Nanobody variants against a bacterial DUF86 domain-containing protein

Target sequence: MPRNEDAIRLRHMLEAARAARGYVGSKTREDFFKDNQCRDAVVRCIEVIGEAASRLSQECQTEFPQIPWKNIISMRNRLIHAYYDINIDTVWSTVTEDLPPLITELEKIL

Starting nanobody, the binder (both chains numbered sequentially): EVQLVESGGGLVQTGDSLRLSCAASGSSIFIYPAAWFRQAPGKQRELVARVTNSDRTEYADFAKVRFTISRDTAKQTVYLQMSSLRPEDTAVYYCAVSPFREDYWGQGTQVTVSS

A model of the two together, with the target as the first chain:
Amino acid sequence: MPRNEDAIRLRHMLEAARAARGYVGSKTREDFFKDNQCRDAVVRCIEVIGEAASRLSQECQTEFPQIPWKNIISMRNRLIHAYYDINIDTVWSTVTEDLPPLITELEKIL
Amino acid sequence: EVQLVESGGGLVQTGDSLRLSCAASGSSIFIYPAAWFRQAPGKQRELVARVTNSDRTEYADFAKVRFTISRDTAKQTVYLQMSSLRPEDTAVYYCAVSPFREDYWGQGTQVTVSS
């Protein structure tokens, strides 16, 4: 069981990941491409995930090496730096392919 | 840092089978989608097979019948079982994963199929 401070951050990651999945819902890729509001909400969720991950203790990150902490934090940094140049396919792939295994692993921890 | 290492390549005859393996070192990342690609001399790298975190698979047309991708997350290994090999399957085979859209590639393993 992680420390209280790390547990709070892990829960924020899980809640944001679940929210992003919920915003996408049953949309097709085409629907997502056309829905600027949904896209902005999903991007914000991914940023929250990365911010929370960046604040985890090194001990926590080392204890759960199956989670790609570096890549999660890097995604946030790329989204911040590429605001108007965000690749919609990258956001779509992150929500549909990367968030589900993250949710599964976070649920095992919490 | 993540390093992917392919193995199992070699020189074989038309009709033979080979099993390629891809092992990760430095991290346990094969809970994310993984893929095999191949590149023949003078050609562009092309997808062979992909597997998702839920074990859904996708194959290139040339691979659908003869090749099988699989994953063992406990061993952190991804496999490509190749059967009924043909000379046109001769290529360097690469494994890849892209956790959170950052690509990791192995250095490749040579498969040579003689007639």
């Amino acid at each position: 069981m992680p420390r209280n401070e790390d547990a709070i951050r892990l829960r924020h990651m899980l809640e944001a990941a679940r929210a992003a999945r919920g915003y996408v819902g049953s949309k097709t890729r085409e629907d997502f491409f056309k829905d600027n509001q949904c896209r902005d909400a999903v991007v914000r969720c991914i940023e929250v995930i990365g911010e929370a991950a960046s604040r985890l203790s090194q001990e926590c990150q080392t204890e759960f090496p199956q989670i790609p902490w570096k890549n999660i934090i890097s995604m946030r940094n790329r989204l911040i730096h590429a605001y108007y140049d965000i690749n919609i396919d990258t956001v779509w792939s992150t929500v549909t392919e990367d968030l589900p295994p993250l949710i599964t692993e976070l649920e095992k921890i919490l | 840092e993540v390093q992917l290492v392919e193995s199992g390549g070699g020189l074989v005859q038309t009709g033979d089978s080979l099993r390629l393996s891809c092992a990760a070192s430095g991290s346990s990342i094969f809970i994310y989608p993984a893929a095999w690609f191949r590149q023949a001399p003078g050609k562009q790298r092309e997808l062979v097979a992909r597997v998702t975190n839920s074990d859904r698979t996708e194959y290139a047309d040339f691979a659908k019948v003869r090749f099988t991708i699989s994953r063992d997350t406990a061993k952190q290994t991804v496999y490509l079982q190749m059967s009924s090999l043909r000379p046109e399957d001769t290529a360097v085979y690469y494994c890849a994963v892209s956790p959170f859209r950052e690509d990791y590639w192995g250095q490749g393993t040579q498969v040579t199929v003689s007639s």

All structures here are computed, and every gain, loss or tie in binding is a prediction rather than a measurement.

1. Q: The starting design is our baseline. Binder Y32 (CDR1) touches target P68, D98 and P101. In CDR3, P99 touches target P68 and N71, while F100 sits among target P68, N71, I72, M75, T94, D98, L99 and L102. In which direction do Y32H, P99Y and F100L push predicted binding?

A: Sharply downward, and the baseline stays. No reliable pose emerges. Leucine may underfill F100's largely hydrophobic pocket, but any of the mutations could be responsible.

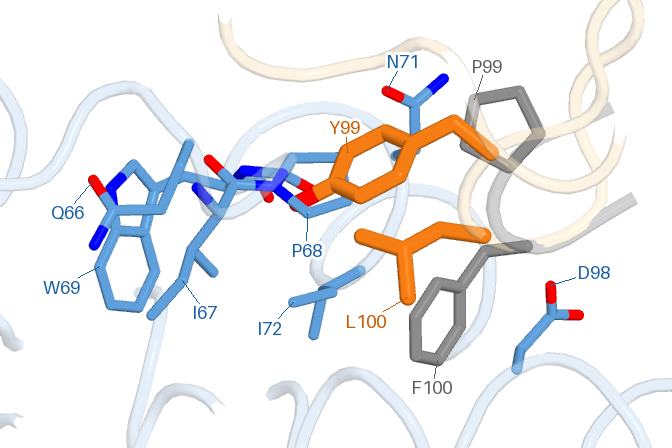
F100L and P99Y placed on the baseline pose near target P68, N71, I72 and D98, with old side chains gray, new ones orange and target residues blue. In every panel, a dashed line is a polar contact in that particular model; some don't hold up in repeat predictions, and the text doesn't count them.

2. Q: Binder Y32 lies against target P68, D98 and P101, while T52 (CDR2) has no lasting contact. Is Y32F with T52R neutral for predicted binding?

A: No, it's beneficial, and this variant becomes the baseline. F32 keeps tyrosine's contacts. R52 forms a salt bridge to target E97, as binder R101 gives up its own, and binder N53 gains hydrogen bonds to E97 and the target's T96 backbone. Better pairing around this acidic residue is the likely benefit, though neither mutation is tested alone.

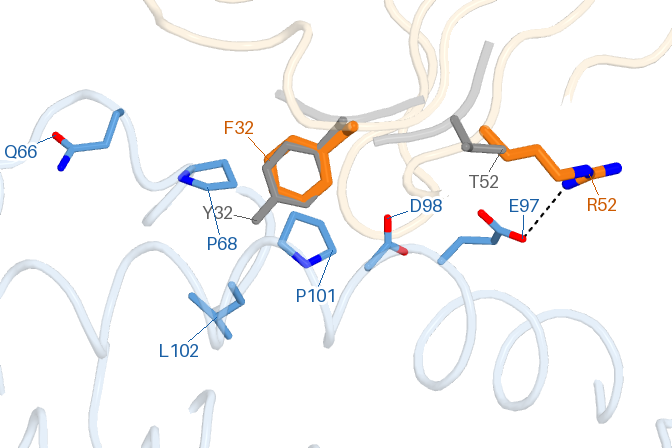
Y32F and T52R with target P68, E97, D98 and P101.

3. Q: Binder I31 (CDR1) touches target P101 and E105, and F100 fills its pocket. Binder R101 lies along target M75, T90 and S93 and pairs with D98. Evaluate I31P, F100S and R101K: is the predicted binder better, worse or equivalent?

A: Much worse, with no dependable pose, so the baseline holds. Lysine keeps the charge, but serine removes a large hydrophobic ring and proline may distort CDR1.

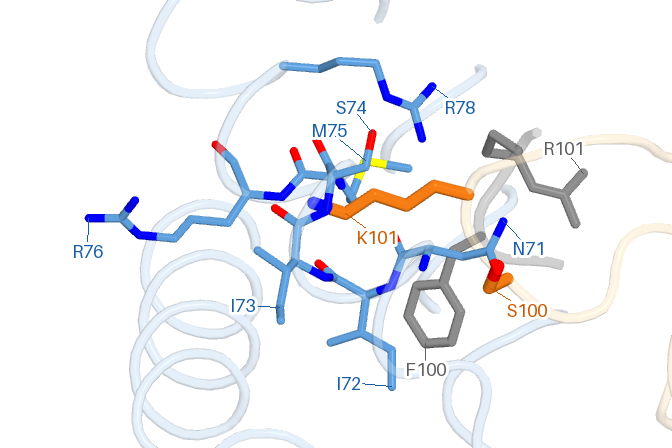
F100S and R101K placed on the baseline pose near target N71, I72, M75 and R78.

4. Q: Binder P33 (CDR1) rests on target E97, R101 forms a salt bridge with target D98, and Y104 (CDR3) hydrogen-bonds to target N71. What is your best estimate: do P33R, R101K and Y104M strengthen, weaken or preserve binding?

A: They greatly weaken it, by this estimate, and are dropped. The complex cannot be placed with confidence. Methionine lacks tyrosine's hydroxyl, and another arginine may crowd binder R52, but the cause is unresolved.

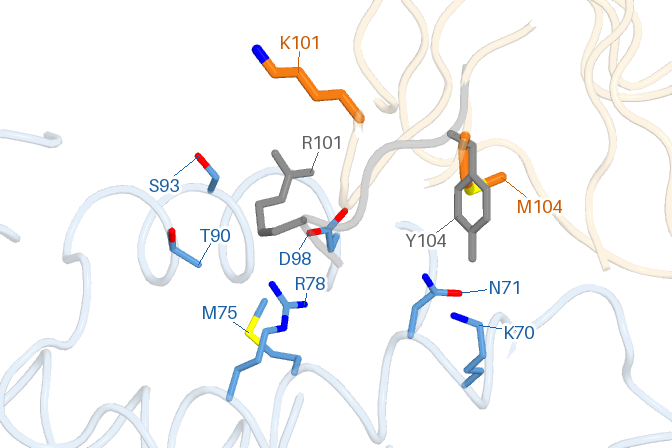
R101K and Y104M placed on the baseline pose near target N71, M75, R78 and D98.

5. Q: Binder P33 touches target E97, while E102 (CDR3) hydrogen-bonds to target N71 and S74 and lies against R78. Which way do P33F and E102H move predicted binding?

A: Far downward, leaving the baseline in place. F33 still touches E97, and H102 contacts N71 and hydrogen-bonds to R78. However, glutamate's hydrogen bonds go, as do binder N53's bond to target T96 and binder P99's contact with target P68. A bulky ring at 33 may shift the loops, and histidine probably complements R78 less well than an acid.

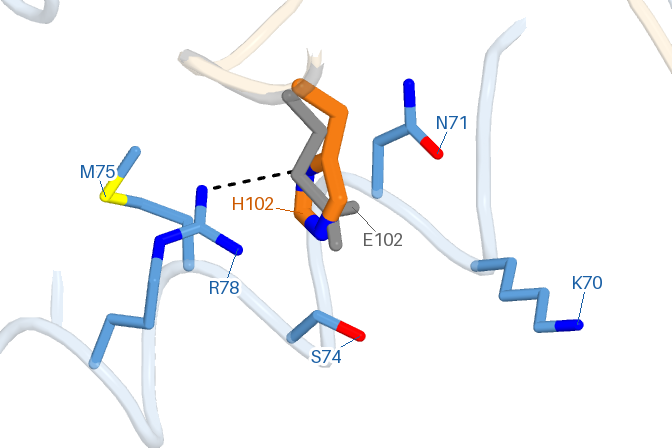
E102H with target N71, S74 and R78.

6. Q: Binder F32 covers target P68, D98 and P101, and F100 occupies the pocket around target I72 and L99. Do F32K and F100S leave predicted binding unchanged?

A: No, they're highly detrimental and are not kept. No convincing pose is found. Both rings give way to polar side chains, which probably suit these hydrophobic surfaces poorly.

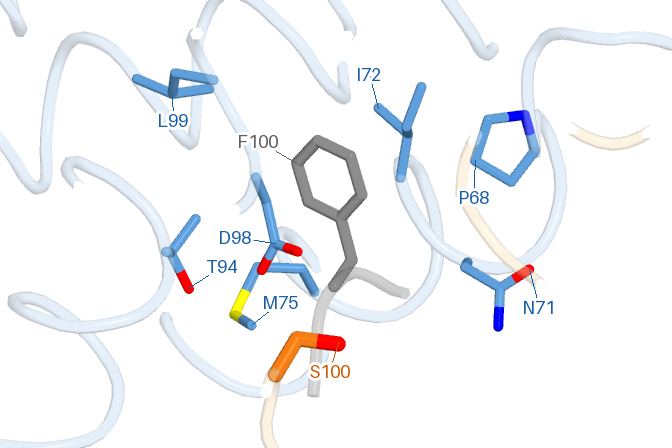
F100S placed on the baseline pose near target P68, I72, M75 and L99.

7. Q: Binder I31 reaches target P101 and E105, while F32 and F100 both touch target P68 and D98. Evaluate I31V, F32P and F100R: a better, worse or equivalent binder in the model?

A: Far worse, with an uncertain pose, and the baseline stands. Arginine would bring charge into a mostly nonpolar pocket, and proline removes the ring at 32. These may swamp any effect of the modest change at 31.

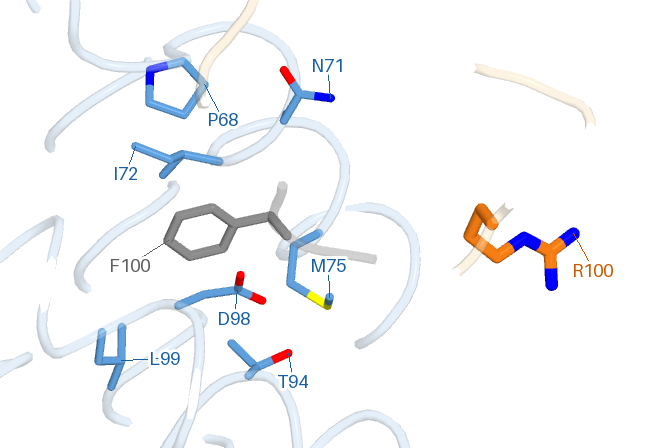
F100R placed on the baseline pose near target I72, M75, D98 and L99.

8. Q: In CDR3, binder S98 grazes target D98, P99 touches target P68, and R101 pairs with target D98. Would you estimate that S98R, P99Q and R101W strengthen, weaken or preserve binding?

A: They weaken it, by this estimate, so the baseline remains. W101 spreads over target M75, R78, L79, I86 and T90, Q99's backbone bonds to target N71, and R98 makes little contact. The salt bridge goes, and binder S28, I31 and F32 lose target Q66, E105 and P68, respectively. Extra bulk in CDR3 may displace CDR1.

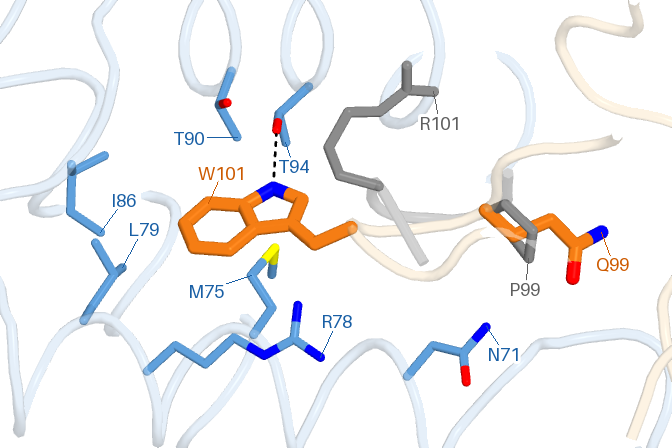
R101W and P99Q with target N71, M75, R78, L79 and I86.

9. Q: Binder N53 hydrogen-bonds to target T96 and E97 and touches P101. Binder R101 contacts target M75, T90 and S93, besides its salt bridge to D98. In which direction do N53S and R101G push predicted binding?

A: Upward, and both enter the baseline. S53 sits against E97, hydrogen-bonding to its side chain and backbone, while G101 hardly meets the target. Serine may fit more snugly, or glycine may relax the loop. Either way, the salt bridge at 101 appears dispensable.

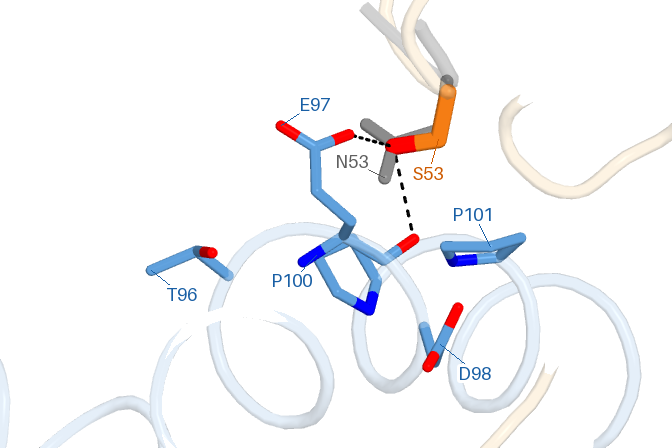
N53S with target T96, E97 and P101.

10. Q: Binder F30 (CDR1) has no consistent contact, I31 touches target P101 and E105, and P99 now only brushes target N71 and D98. Are F30M, I31V and P99V together neutral for predicted binding?

A: No, they're beneficial, and all are carried forward. V99 settles against target P68 and N71, V31 keeps only P101, and M30 makes no stable contact. Binder F100 loses target M75. Valine's compact fit at 99 is a plausible reason, though it is not isolated.

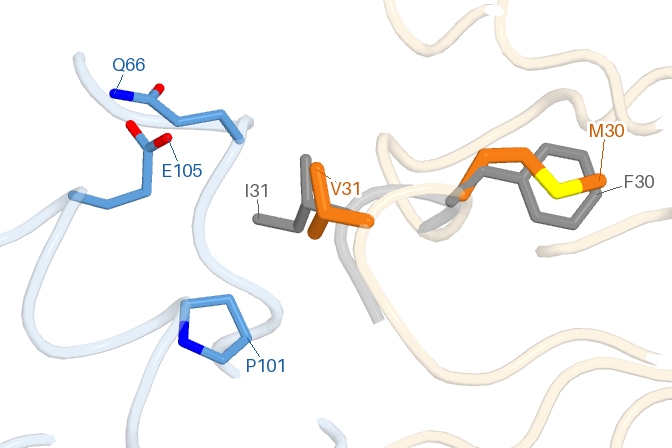
I31V and F30M with target Q66, P101 and E105.

11. Q: Binder S53 hydrogen-bonds to target E97, and V99 lies on target P68 and N71. With S53K and V99H, is the predicted binder better, worse or equivalent?

A: Much worse, without a trustworthy pose, so the baseline is kept. Lysine offers E97 an opposite charge but probably cannot reproduce serine's short-range hydrogen bonds. Histidine may also crowd position 99.

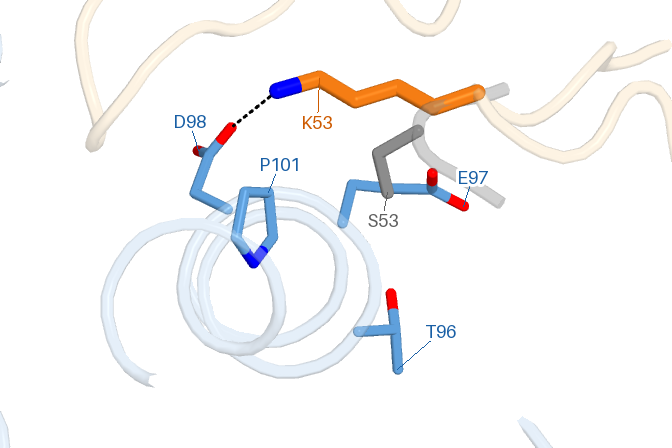
S53K placed on the baseline pose near target T96, E97 and P101.

12. Q: Binder S98 scarcely meets target D98. F100 fills its pocket, with backbone hydrogen bonds to target R78 and D98. What is your estimate for S98A with F100G: stronger, weaker or preserved binding?

A: Far weaker, by this estimate, and the variant is set aside. No firm pose results. Glycine would leave the pocket empty, a likelier cause than the loss of serine's hydroxyl.

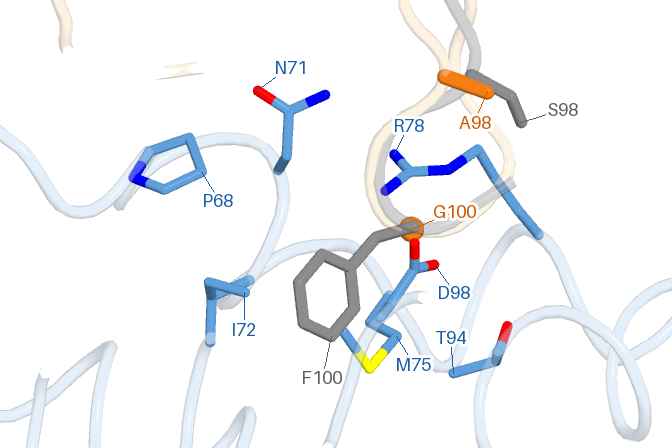
F100G and S98A placed on the baseline pose near target P68, I72, T94 and D98.

13. Q: Binder S28 (CDR1) touches target Q66, F100 sits in its pocket, and E102 hydrogen-bonds to target N71 and now forms a salt bridge with R78. Where do S28Y, F100V and E102F send predicted binding?

A: Steeply downward, and the baseline holds. Y28 adds target P65. V100 touches target N71, I72, M75 and D98 but misses P68, T94, L99 and L102, and F102 only skims N71. An underfilled pocket and a lost charge pair probably both contribute.

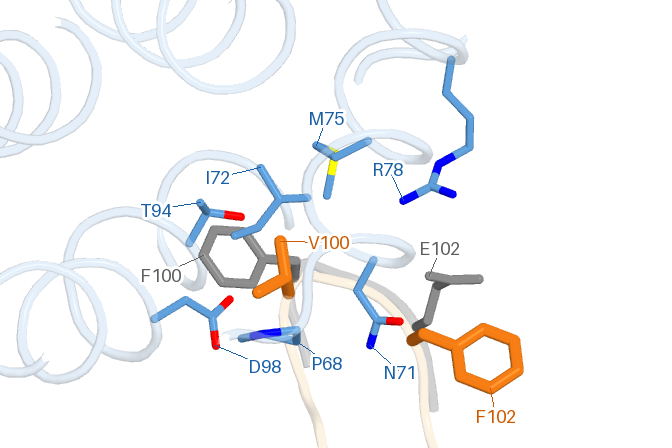
F100V and E102F with target P68, N71, I72, M75 and R78.

14. Q: Binder S28 rests on target Q66, and Y104 hydrogen-bonds to target N71. Is S28D with Y104E a neutral change for predicted binding?

A: No, it's detrimental, and the baseline stays. D28 still touches Q66, but E104 loses the bond to N71, although binder E102 regains one to target S74. The lost tyrosine bond may matter, as may extra negative charge near an already acidic site.

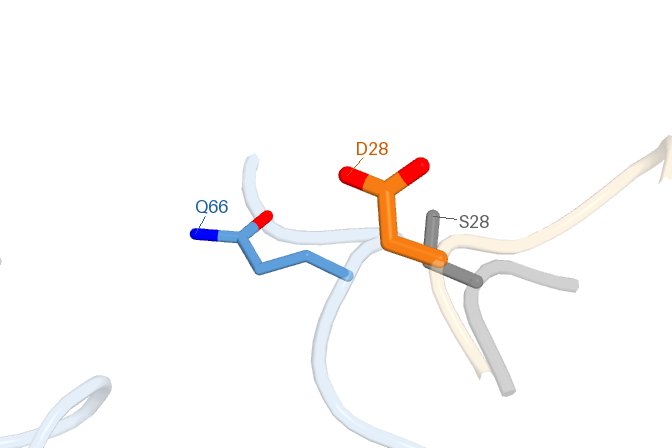
S28D with target Q66.

15. Q: Binder S28 touches target Q66, while G101 lies loosely near target R78, T90, T94 and D98. Evaluate S28Y with G101N: better, worse or equivalent in the model?

A: About equivalent, so the baseline is retained. Y28 adds target P65, and N101 touches target M75 and hydrogen-bonds to T90, S93 and T94. The added contacts bring no clear gain, perhaps because the new bonds merely replace bonds to water.

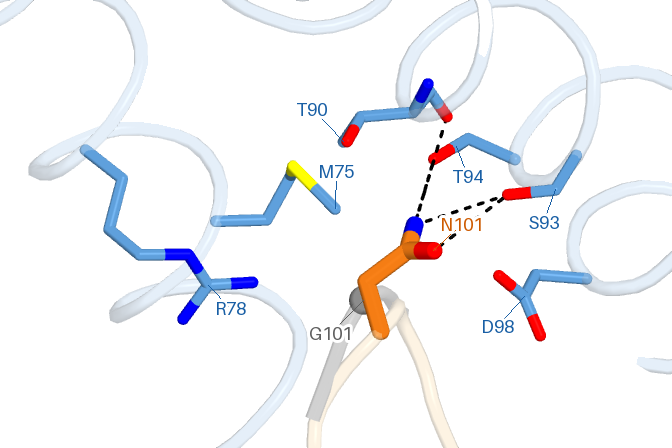
G101N with target M75, T90, S93 and T94.

16. Q: Binder V99 touches target P68 and N71, and E102 engages target N71 and R78. By your estimate, do V99F and E102A strengthen, weaken or preserve binding?

A: They weaken it, by this estimate, and are discarded. F99 keeps valine's partners, whereas A102 loses both the hydrogen bond and the salt bridge. That points to the missing acid, although the larger ring may also cost something.

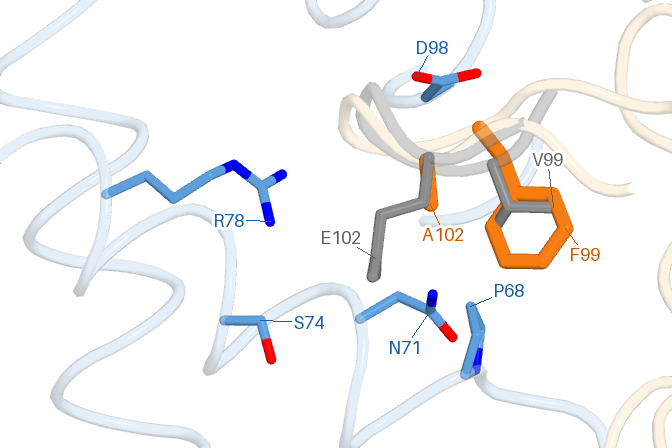
V99F and E102A with target P68, N71 and R78.

17. Q: Binder R52 forms a salt bridge with target E97, and F100 reaches target L99 and L102 in its pocket. In which direction do R52S and F100I push predicted binding?

A: Strongly downward, so the baseline stands. S52 hardly reaches E97. I100 keeps the backbone hydrogen bonds and touches target M75, but loses P68, T94, L99 and L102. Alongside the lost salt bridge, this suggests that the pocket needs the ring's reach as well as hydrophobicity.

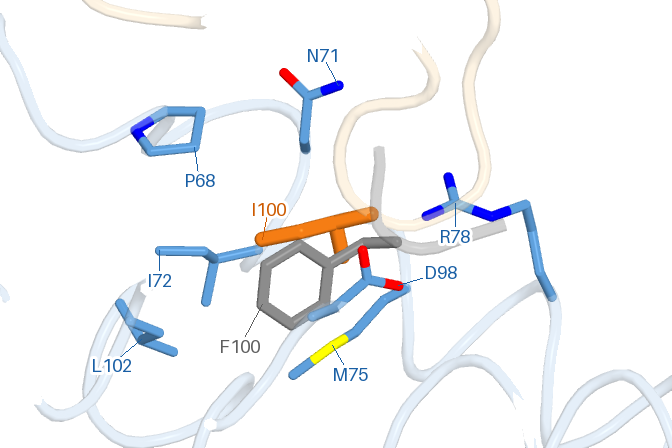
F100I with target P68, I72, M75 and L102.

18. Q: Binder F32 lies on target P68, D98 and P101, and G101 makes only glancing contact. Is F32Y with G101A neutral for predicted binding?

A: Yes, roughly neutral, and the baseline is unchanged. Y32 keeps the same partners and A101 adds little, though binder E102 loses its salt bridge to target R78. Either ring seems acceptable at 32, which hints that T52R drove the gain in variant 2.

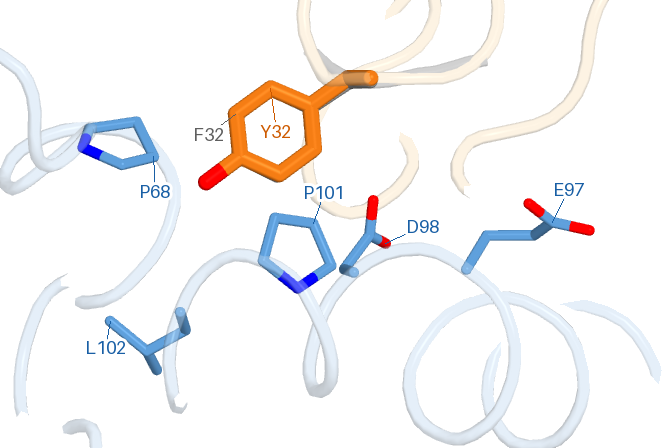
F32Y with target P68, D98 and P101.

19. Q: Binder F32 covers target P68, D98 and P101, while R52 pairs with target E97. Evaluate F32L with R52Y: is the predicted binder better, worse or equivalent?

A: Far worse, and neither is kept. L32 only brushes D98, and Y52 touches E97 without a salt bridge. Binder M30 moves onto target P68, P101 and L102, while S28 and V31 lose their contacts. CDR1 appears to rearrange without its aromatic support.

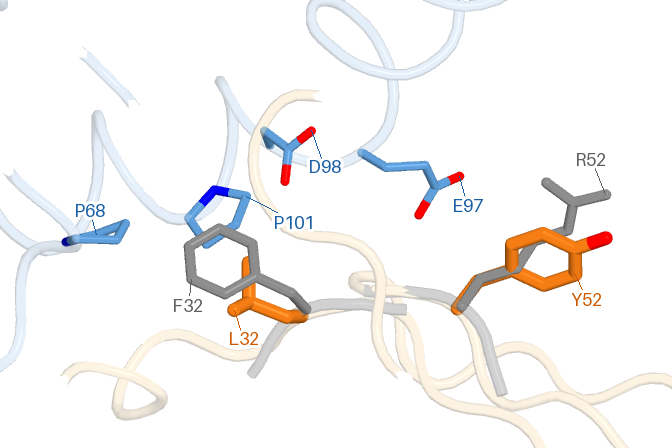
F32L and R52Y with target P68, E97, D98 and P101.

The best design is variant 10, carrying F30M, I31V, Y32F, T52R, N53S, P99V and R101G. It is predicted to bind far better than the start, with a confidently modelled interface.

Final sequence: EVQLVESGGGLVQTGDSLRLSCAASGSSIMVFPAAWFRQAPGKQRELVARVRSSDRTEYADFAKVRFTISRDTAKQTVYLQMSSLRPEDTAVYYCAVSVFGEDYWGQGTQVTVSS

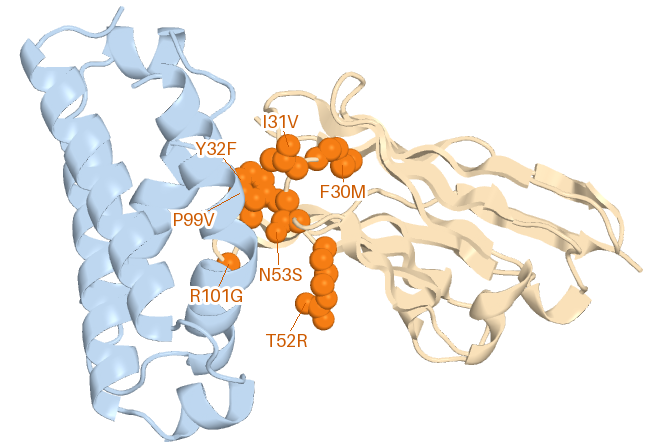
The final complex, with the target pale blue, the binder pale orange and side chains that differ from the start as orange spheres.

What does this target want from a binder? The predictions favor phenylalanine at binder position 100, filling the pocket lined by target P68, I72, T94, L99 and L102. Every variant replacing it fares far worse, though each carries other mutations too. They also favor phenylalanine or tyrosine at 32, over target P68 and P101, and a compact valine at 99.

Around this core, the predictions favor arginine at binder 52 and serine at 53 to engage target E97, with proline retained at 33. Glutamate at binder 102 suits target N71 and R78, and tyrosine at 104 bonds to N71. Binder position 101 tolerates glycine, alanine or asparagine and needs no salt bridge.

The predictions argue against losing either aromatic ring, removing the charges at binder 52 and 102, or adding bulk at 33, 53 and 99. Extra contacts at 28 and 101 bring no evident predicted benefit.